Side-chain changes in a minibinder for a HigA antidote protein

The target, a bacterial addiction module antidote protein of the HigA family: MAISLPTQHMLHPGEILSEIYMKDRGLNQSSLAEALGCQPRKINEIVNGKRGISAEFAIALAAYFNTSAQMWVRLQADYDLFLAMQKVTA

The starting binder, 89 residues long: QSFLAFALGELAIAAEEVKASGKFTPEHERIMKRFKNVVKRNLRKDLKFNEKKKDKKYVKAIKQALDDLDKANVKDLPFSDIYEKYKNQ

The site combines nonpolar target residues, including Leu11, Ile20, Met71 and Phe82, with charged ones such as Glu19, Asp24 and Arg25. The binder's first helix lies along the target from Ser68 to Met85, and its second runs past target residues from Pro6 to Arg25. All structures and outcomes here are computed, with no affinity measurements behind them. Each step is compared with the current lead, initially the starting binder.

What does aspartate in place of the binder's Leu11 do to the interaction?

Prediction: It loosens the interaction. This first-helix leucine rests against the target's own Leu11, whereas aspartate only grazes target Arg74 and the binder shifts. A charge probably suits this nonpolar contact poorly.

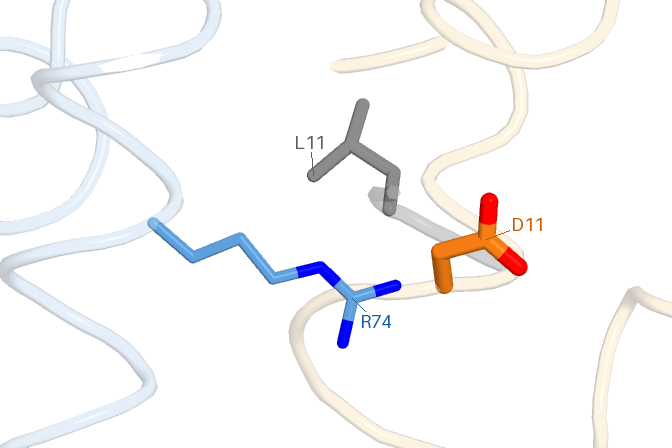
Aspartate in place of Leu11 near target Arg74, with the old side chain gray, the new one orange and target residues blue. The close-ups each come from a single predicted structure, whose polar contacts are dashed; the description keeps to bonds found in a majority of the models.

Is glutamine in place of the binder's Ile13 a favourable change?

Prediction: No, strongly unfavourable. Isoleucine only brushes target Arg74, yet the variant has no dependable placement on the target. So slight a contact does not explain the loss.

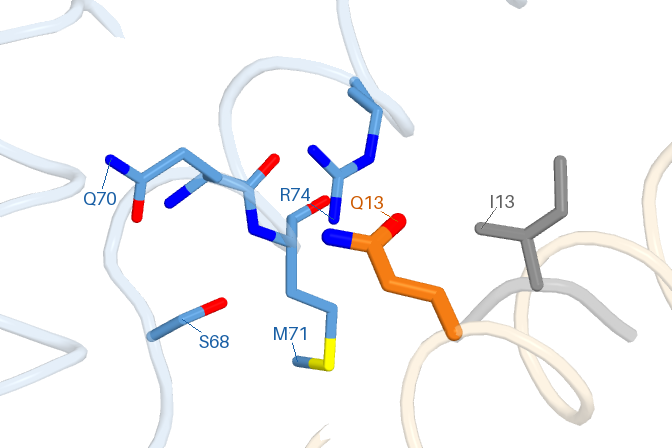
Glutamine in place of Ile13, with target Met71 and Arg74.

How do isoleucine in place of the binder's Ala14 and tyrosine in place of Phe35 affect binding?

Prediction: Negatively, most likely. The binder moves, and position 14 loses target Met71. On the second helix, tyrosine gains a hydrogen bond to target Tyr21 but gives up Ile16. Either the added bulk or the hydroxyl could be responsible.

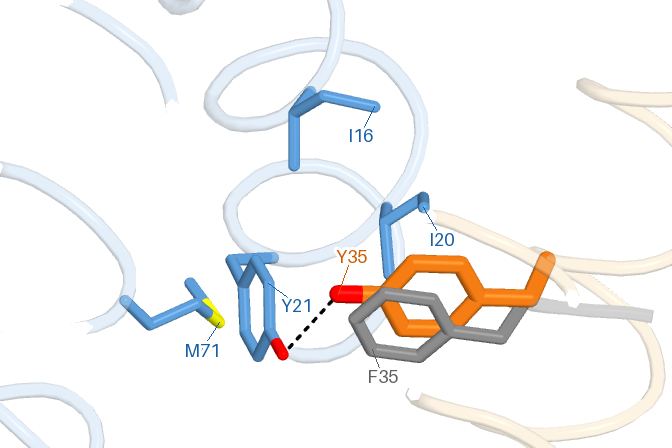
Tyrosine in place of Phe35, with target Ile16, Ile20 and Tyr21.

What happens with alanine in place of the binder's Leu11 and tyrosine in place of Phe35?

Prediction: The interaction loosens greatly, and no reliable complex emerges. The original pair covers target Leu11, Ile16, Ile20 and Tyr21. Shrinking one side chain and making the other more polar may weaken that cover, though their effects cannot be separated.

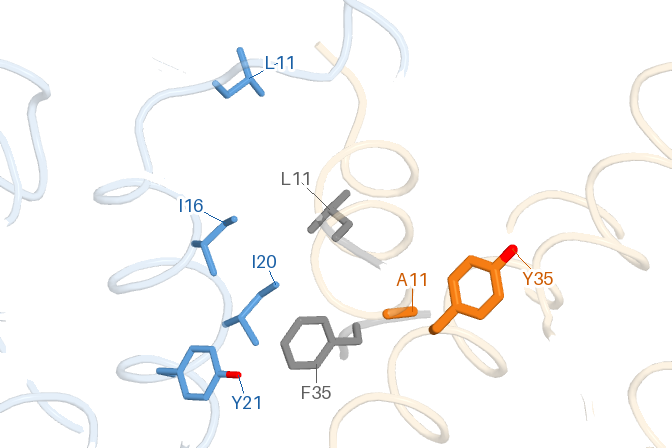
Alanine in place of Leu11 and tyrosine in place of Phe35, with target Leu11 and Ile20.

Does aspartate in place of the binder's Phe3 favour binding?

Prediction: No, it is very harmful. The ring, early in the first helix, meets target Ile3, Phe82 and Met85. With aspartate the binder's position becomes uncertain, plausibly because a small charged group cannot substitute among such greasy neighbours.

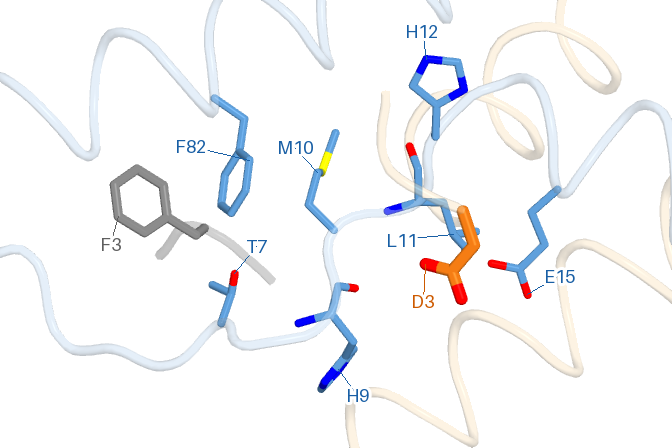
Aspartate in place of Phe3, with target Met10, Leu11 and Phe82.

What is the impact of glutamate in place of the binder's Lys45?

Prediction: Strongly positive, most likely, and this becomes the current lead. The second-helix lysine leans on target His9, while glutamate has no lasting partner. Elsewhere, binder Glu10 leaves the like-charged target Asp78 for Leu75, binder Ile13 settles against target Arg74 and Leu75, and the two Leu11 residues part. The benefit appears indirect.

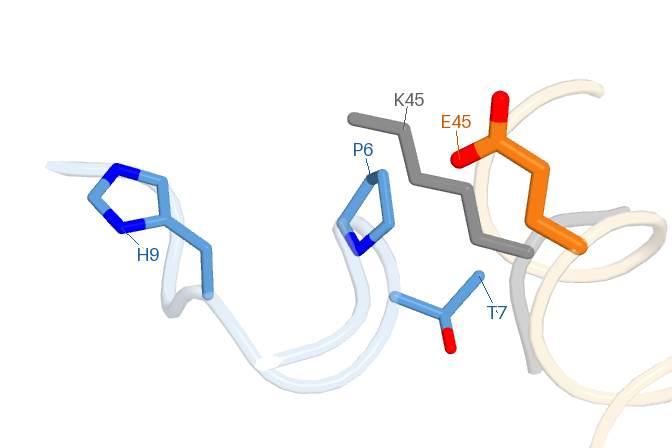
Glutamate in place of Lys45, with target Pro6, Thr7 and His9.

What do tryptophan in place of the binder's Ile13 and lysine in place of Arg34 do to the interaction?

Prediction: They loosen it severely, leaving no trustworthy arrangement. Tryptophan may be too large for isoleucine's space beside target Arg74 and Leu75. Lysine could also disturb the contacts arginine makes with target Ile20, Lys23 and Asp24.

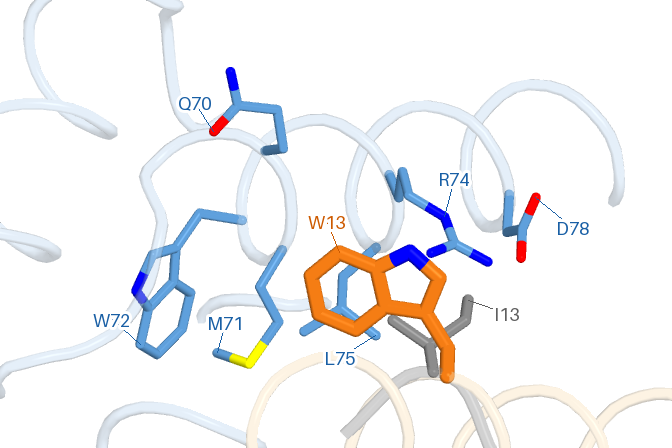
Tryptophan in place of Ile13, with target Met71, Arg74 and Leu75.

Are histidine in place of the binder's Arg41 and serine in place of Asn42 favourable?

Prediction: No, highly unfavourable. Arginine forms a salt bridge with target Glu19, and asparagine skims target Leu11. The variant cannot be placed reliably, perhaps because the shorter, mostly neutral histidine cannot keep that bridge, although serine may contribute.

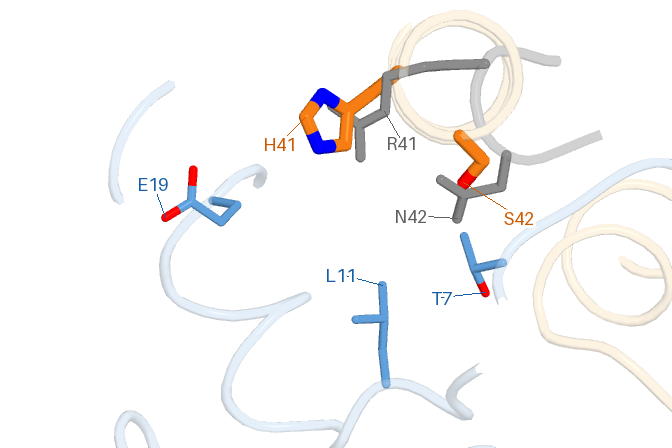
Histidine in place of Arg41 and serine in place of Asn42, with target Leu11 and Glu19.

How would you describe the impact of glutamate in place of the binder's Arg30 and phenylalanine in place of Val38?

Prediction: Positive, most likely, and both changes join the current lead. Position 30 switches its salt bridge from target Asp24 to Arg25. Phenylalanine keeps valine's contacts with target Leu11 and Ile20 and also reaches Glu15 and Glu19, possibly filling spare room. The binder shifts, bringing its Phe3 and Phe6 onto target Leu11.

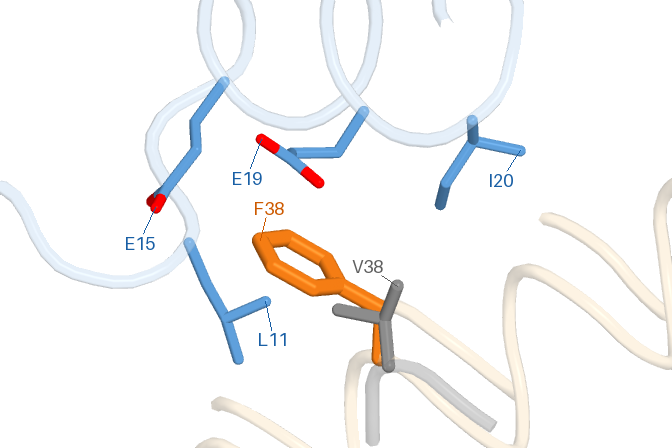
Phenylalanine in place of Val38, with target Leu11, Glu15, Glu19 and Ile20.

What does restoring lysine in place of the binder's Glu45 do?

Prediction: Nothing notable; the interaction holds. Both side chains lie against target Met10, so glutamate's earlier advantage seems to depend on the surrounding design. The current lead keeps Glu45.

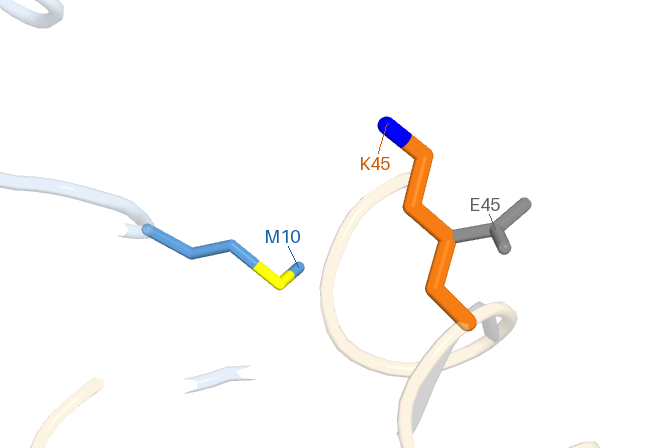
Lysine in place of Glu45, with target Met10.

Could you say whether isoleucine in place of the binder's Phe6 and histidine in place of Phe38 favour binding?

Prediction: No, they harm it greatly, and the complex becomes ill defined. Binder Phe6 sits among target Leu11, Asp78, Tyr79 and Phe82, and binder Phe38 spans target Leu11 and Ile20. A smaller residue and a more polar ring probably cover this surface less well.

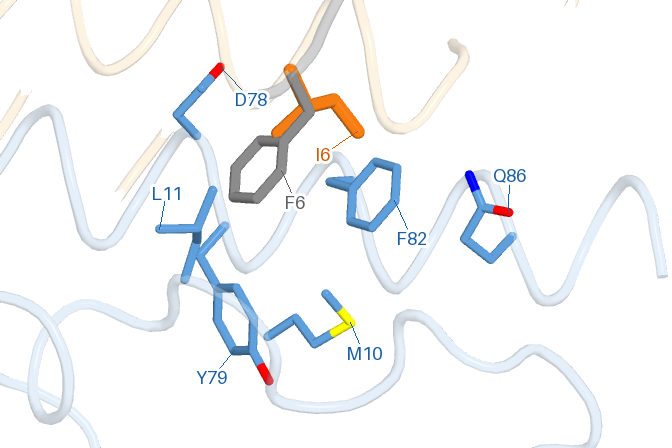
Isoleucine in place of Phe6, with target Leu11, Tyr79 and Phe82.

How do serine in place of the binder's Gln1 and serine in place of Phe6 affect binding?

Prediction: Very negatively, most likely. The terminal glutamine touches target Met85 and makes a backbone hydrogen bond to target Gln86. Neither serine keeps a stable contact, and the binder shifts. Both variants lacking Phe6 fare badly, which suggests the ring matters, though neither isolates it.

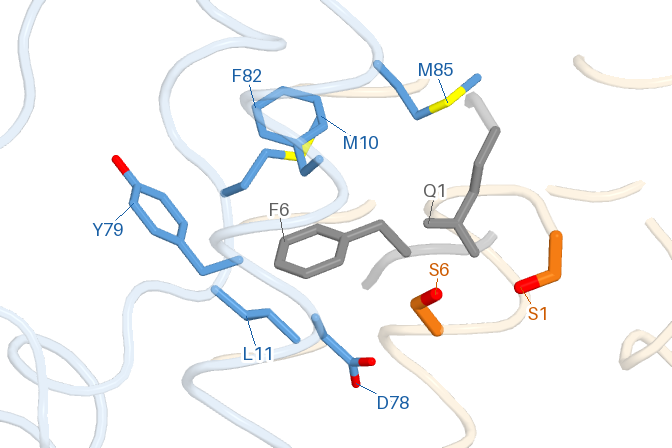
Serine in place of both Gln1 and Phe6, with target Tyr79, Phe82 and Met85.

What does glutamine in place of the binder's Glu30 do to the interaction?

Prediction: Very little, so the current lead stands. The salt bridge to target Arg25 gives way to a faint touch on Asp24. That bridge looks dispensable, pointing to binder Phe38 as the likelier source of their earlier joint gain.

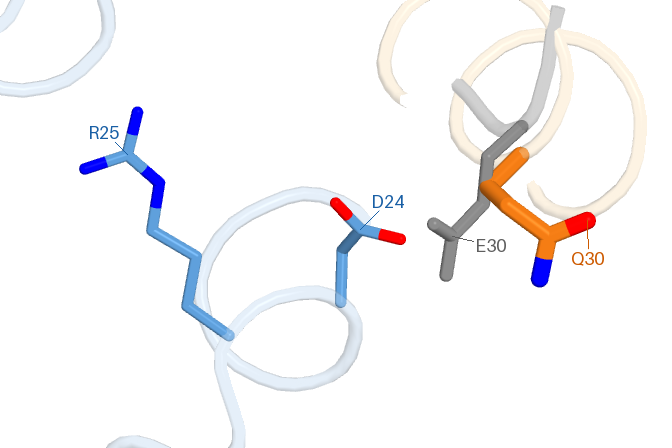
Glutamine in place of Glu30, with target Asp24 and Arg25.

Is lysine in place of the binder's Arg34 favourable?

Prediction: Neutral, and arginine stays. Both rest on target Ile20 and donate hydrogen bonds to the target backbone, arginine at Glu19 and Lys23, lysine at Ile20 and Lys23. This casts suspicion on tryptophan in the earlier pairing, although the lead has since changed.

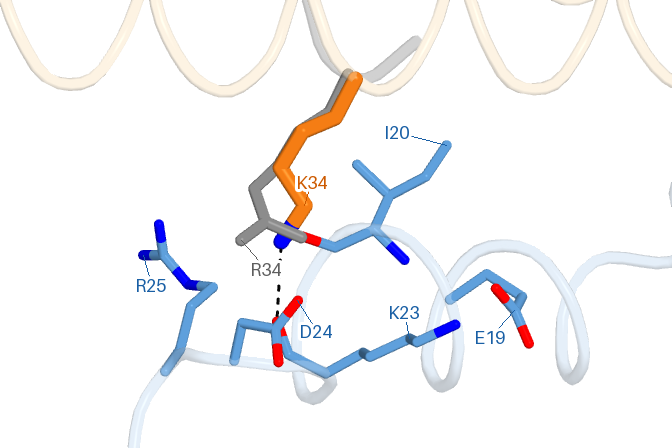
Lysine in place of Arg34, with target Glu19, Ile20 and Lys23.

What is the impact of phenylalanine in place of the binder's Glu27?

Prediction: Sharply negative, most likely. Glutamate, early in the second helix, pairs with the charge of target Arg25, whereas the ring hardly reaches Arg25 or target Phe65. It apparently sacrifices a salt bridge for little nonpolar contact.

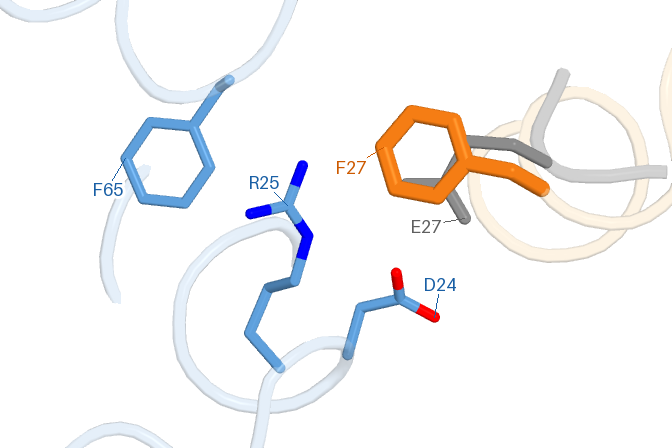
Phenylalanine in place of Glu27, with target Asp24, Arg25 and Phe65.

What happens with arginine in place of the binder's Glu10 and phenylalanine in place of Glu17?

Prediction: The interaction loosens drastically, with no credible docking. Binder Glu10 lies on target Leu75 near Asp78, where a positive charge might seem welcome. Binder Glu17, however, hydrogen-bonds to the side chain and backbone of target Ser68, which a phenyl ring cannot do. That is a plausible cause, but arginine may share the blame.

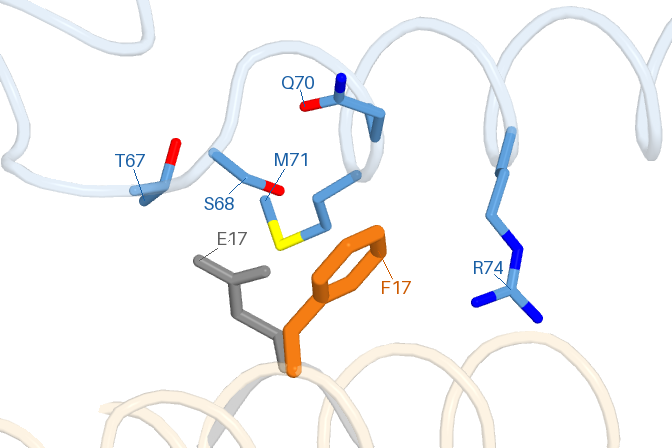
Phenylalanine in place of Glu17, with target Thr67, Ser68 and Met71.

Are aspartate in place of the binder's Glu17 and arginine in place of Glu30 favourable?

Prediction: Yes, and both enter the current lead. The shorter acid lets go of target Thr67 but keeps the Ser68 hydrogen bonds and the Met71 contact. Arginine moves the salt bridge from target Arg25 back to Asp24, and binder Ile13 gains target Met71. Neither change can take sole credit.

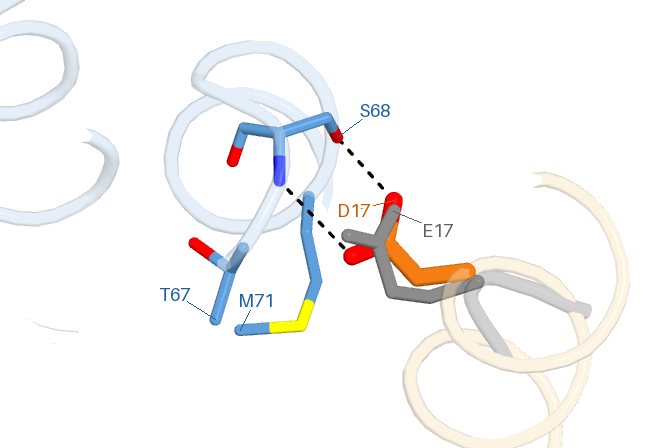
Aspartate in place of Glu17, with target Thr67, Ser68 and Met71.

How do methionine in place of the binder's Gln1 and lysine in place of His28 affect binding?

Prediction: Negligibly, most likely, and neither is kept. Methionine adds target Phe82 to the Met85 contact and preserves the bond to target Gln86, as a backbone interaction allows. Position 28 remains at the fringe of target Asn66.

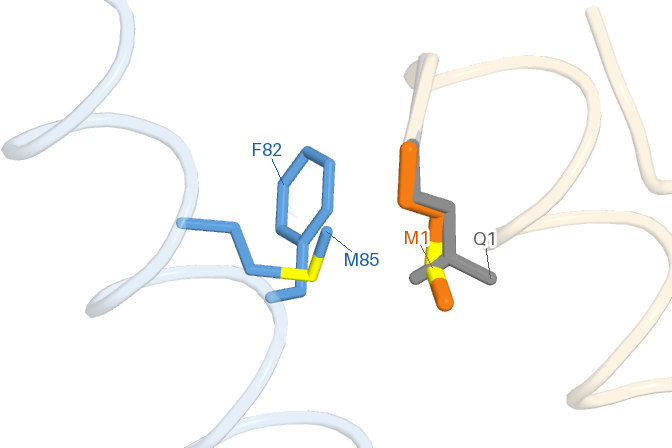
Methionine in place of Gln1, with target Phe82 and Met85.

What does glycine in place of the binder's Asn42 do to the interaction?

Prediction: Nothing notable, and asparagine stays. Its contact with target Leu11 disappears at no evident cost. This hints that losing binder Arg41 explains more of the earlier paired setback, though that involves serine and a different lead.

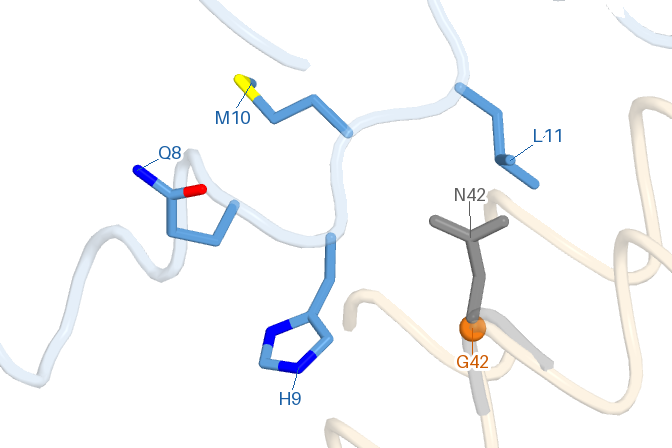
Glycine in place of Asn42, with target Met10 and Leu11.

The best design overall carries aspartate in place of Glu17, phenylalanine in place of Val38 and glutamate in place of Lys45. It is predicted to bind far better than the start, with a confidently modelled interface.

Its sequence: QSFLAFALGELAIAAEDVKASGKFTPEHERIMKRFKNFVKRNLREDLKFNEKKKDKKYVKAIKQALDDLDKANVKDLPFSDIYEKYKNQ

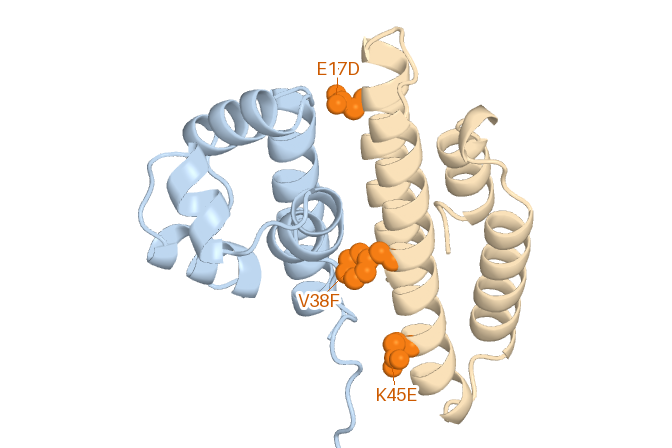
The final complex, with the target pale blue, the binder pale orange and side chains that differ from the start as orange spheres.

For this target, the predictions favour a nonpolar centre with polar edges. Phenylalanines at binder positions 3, 6 and 38 gather around target Leu11, the first two also meeting Phe82. A medium-sized nonpolar residue at binder position 13 suits target Met71 and Leu75, while binder Ile31 and Phe35 cover target Ile20. At the edges, the models favour an acid at binder position 17 for target Ser68 and glutamate at 27 for target Arg25.

Binder positions 1, 28, 30, 34 and 42 each tolerate some variation, and the value of glutamate at 45 depends on context. The predictions argue against making the central rings smaller or more polar, putting glutamine or tryptophan at 13, and trading the edge acids for aromatic rings, though several of these warnings rest on paired changes.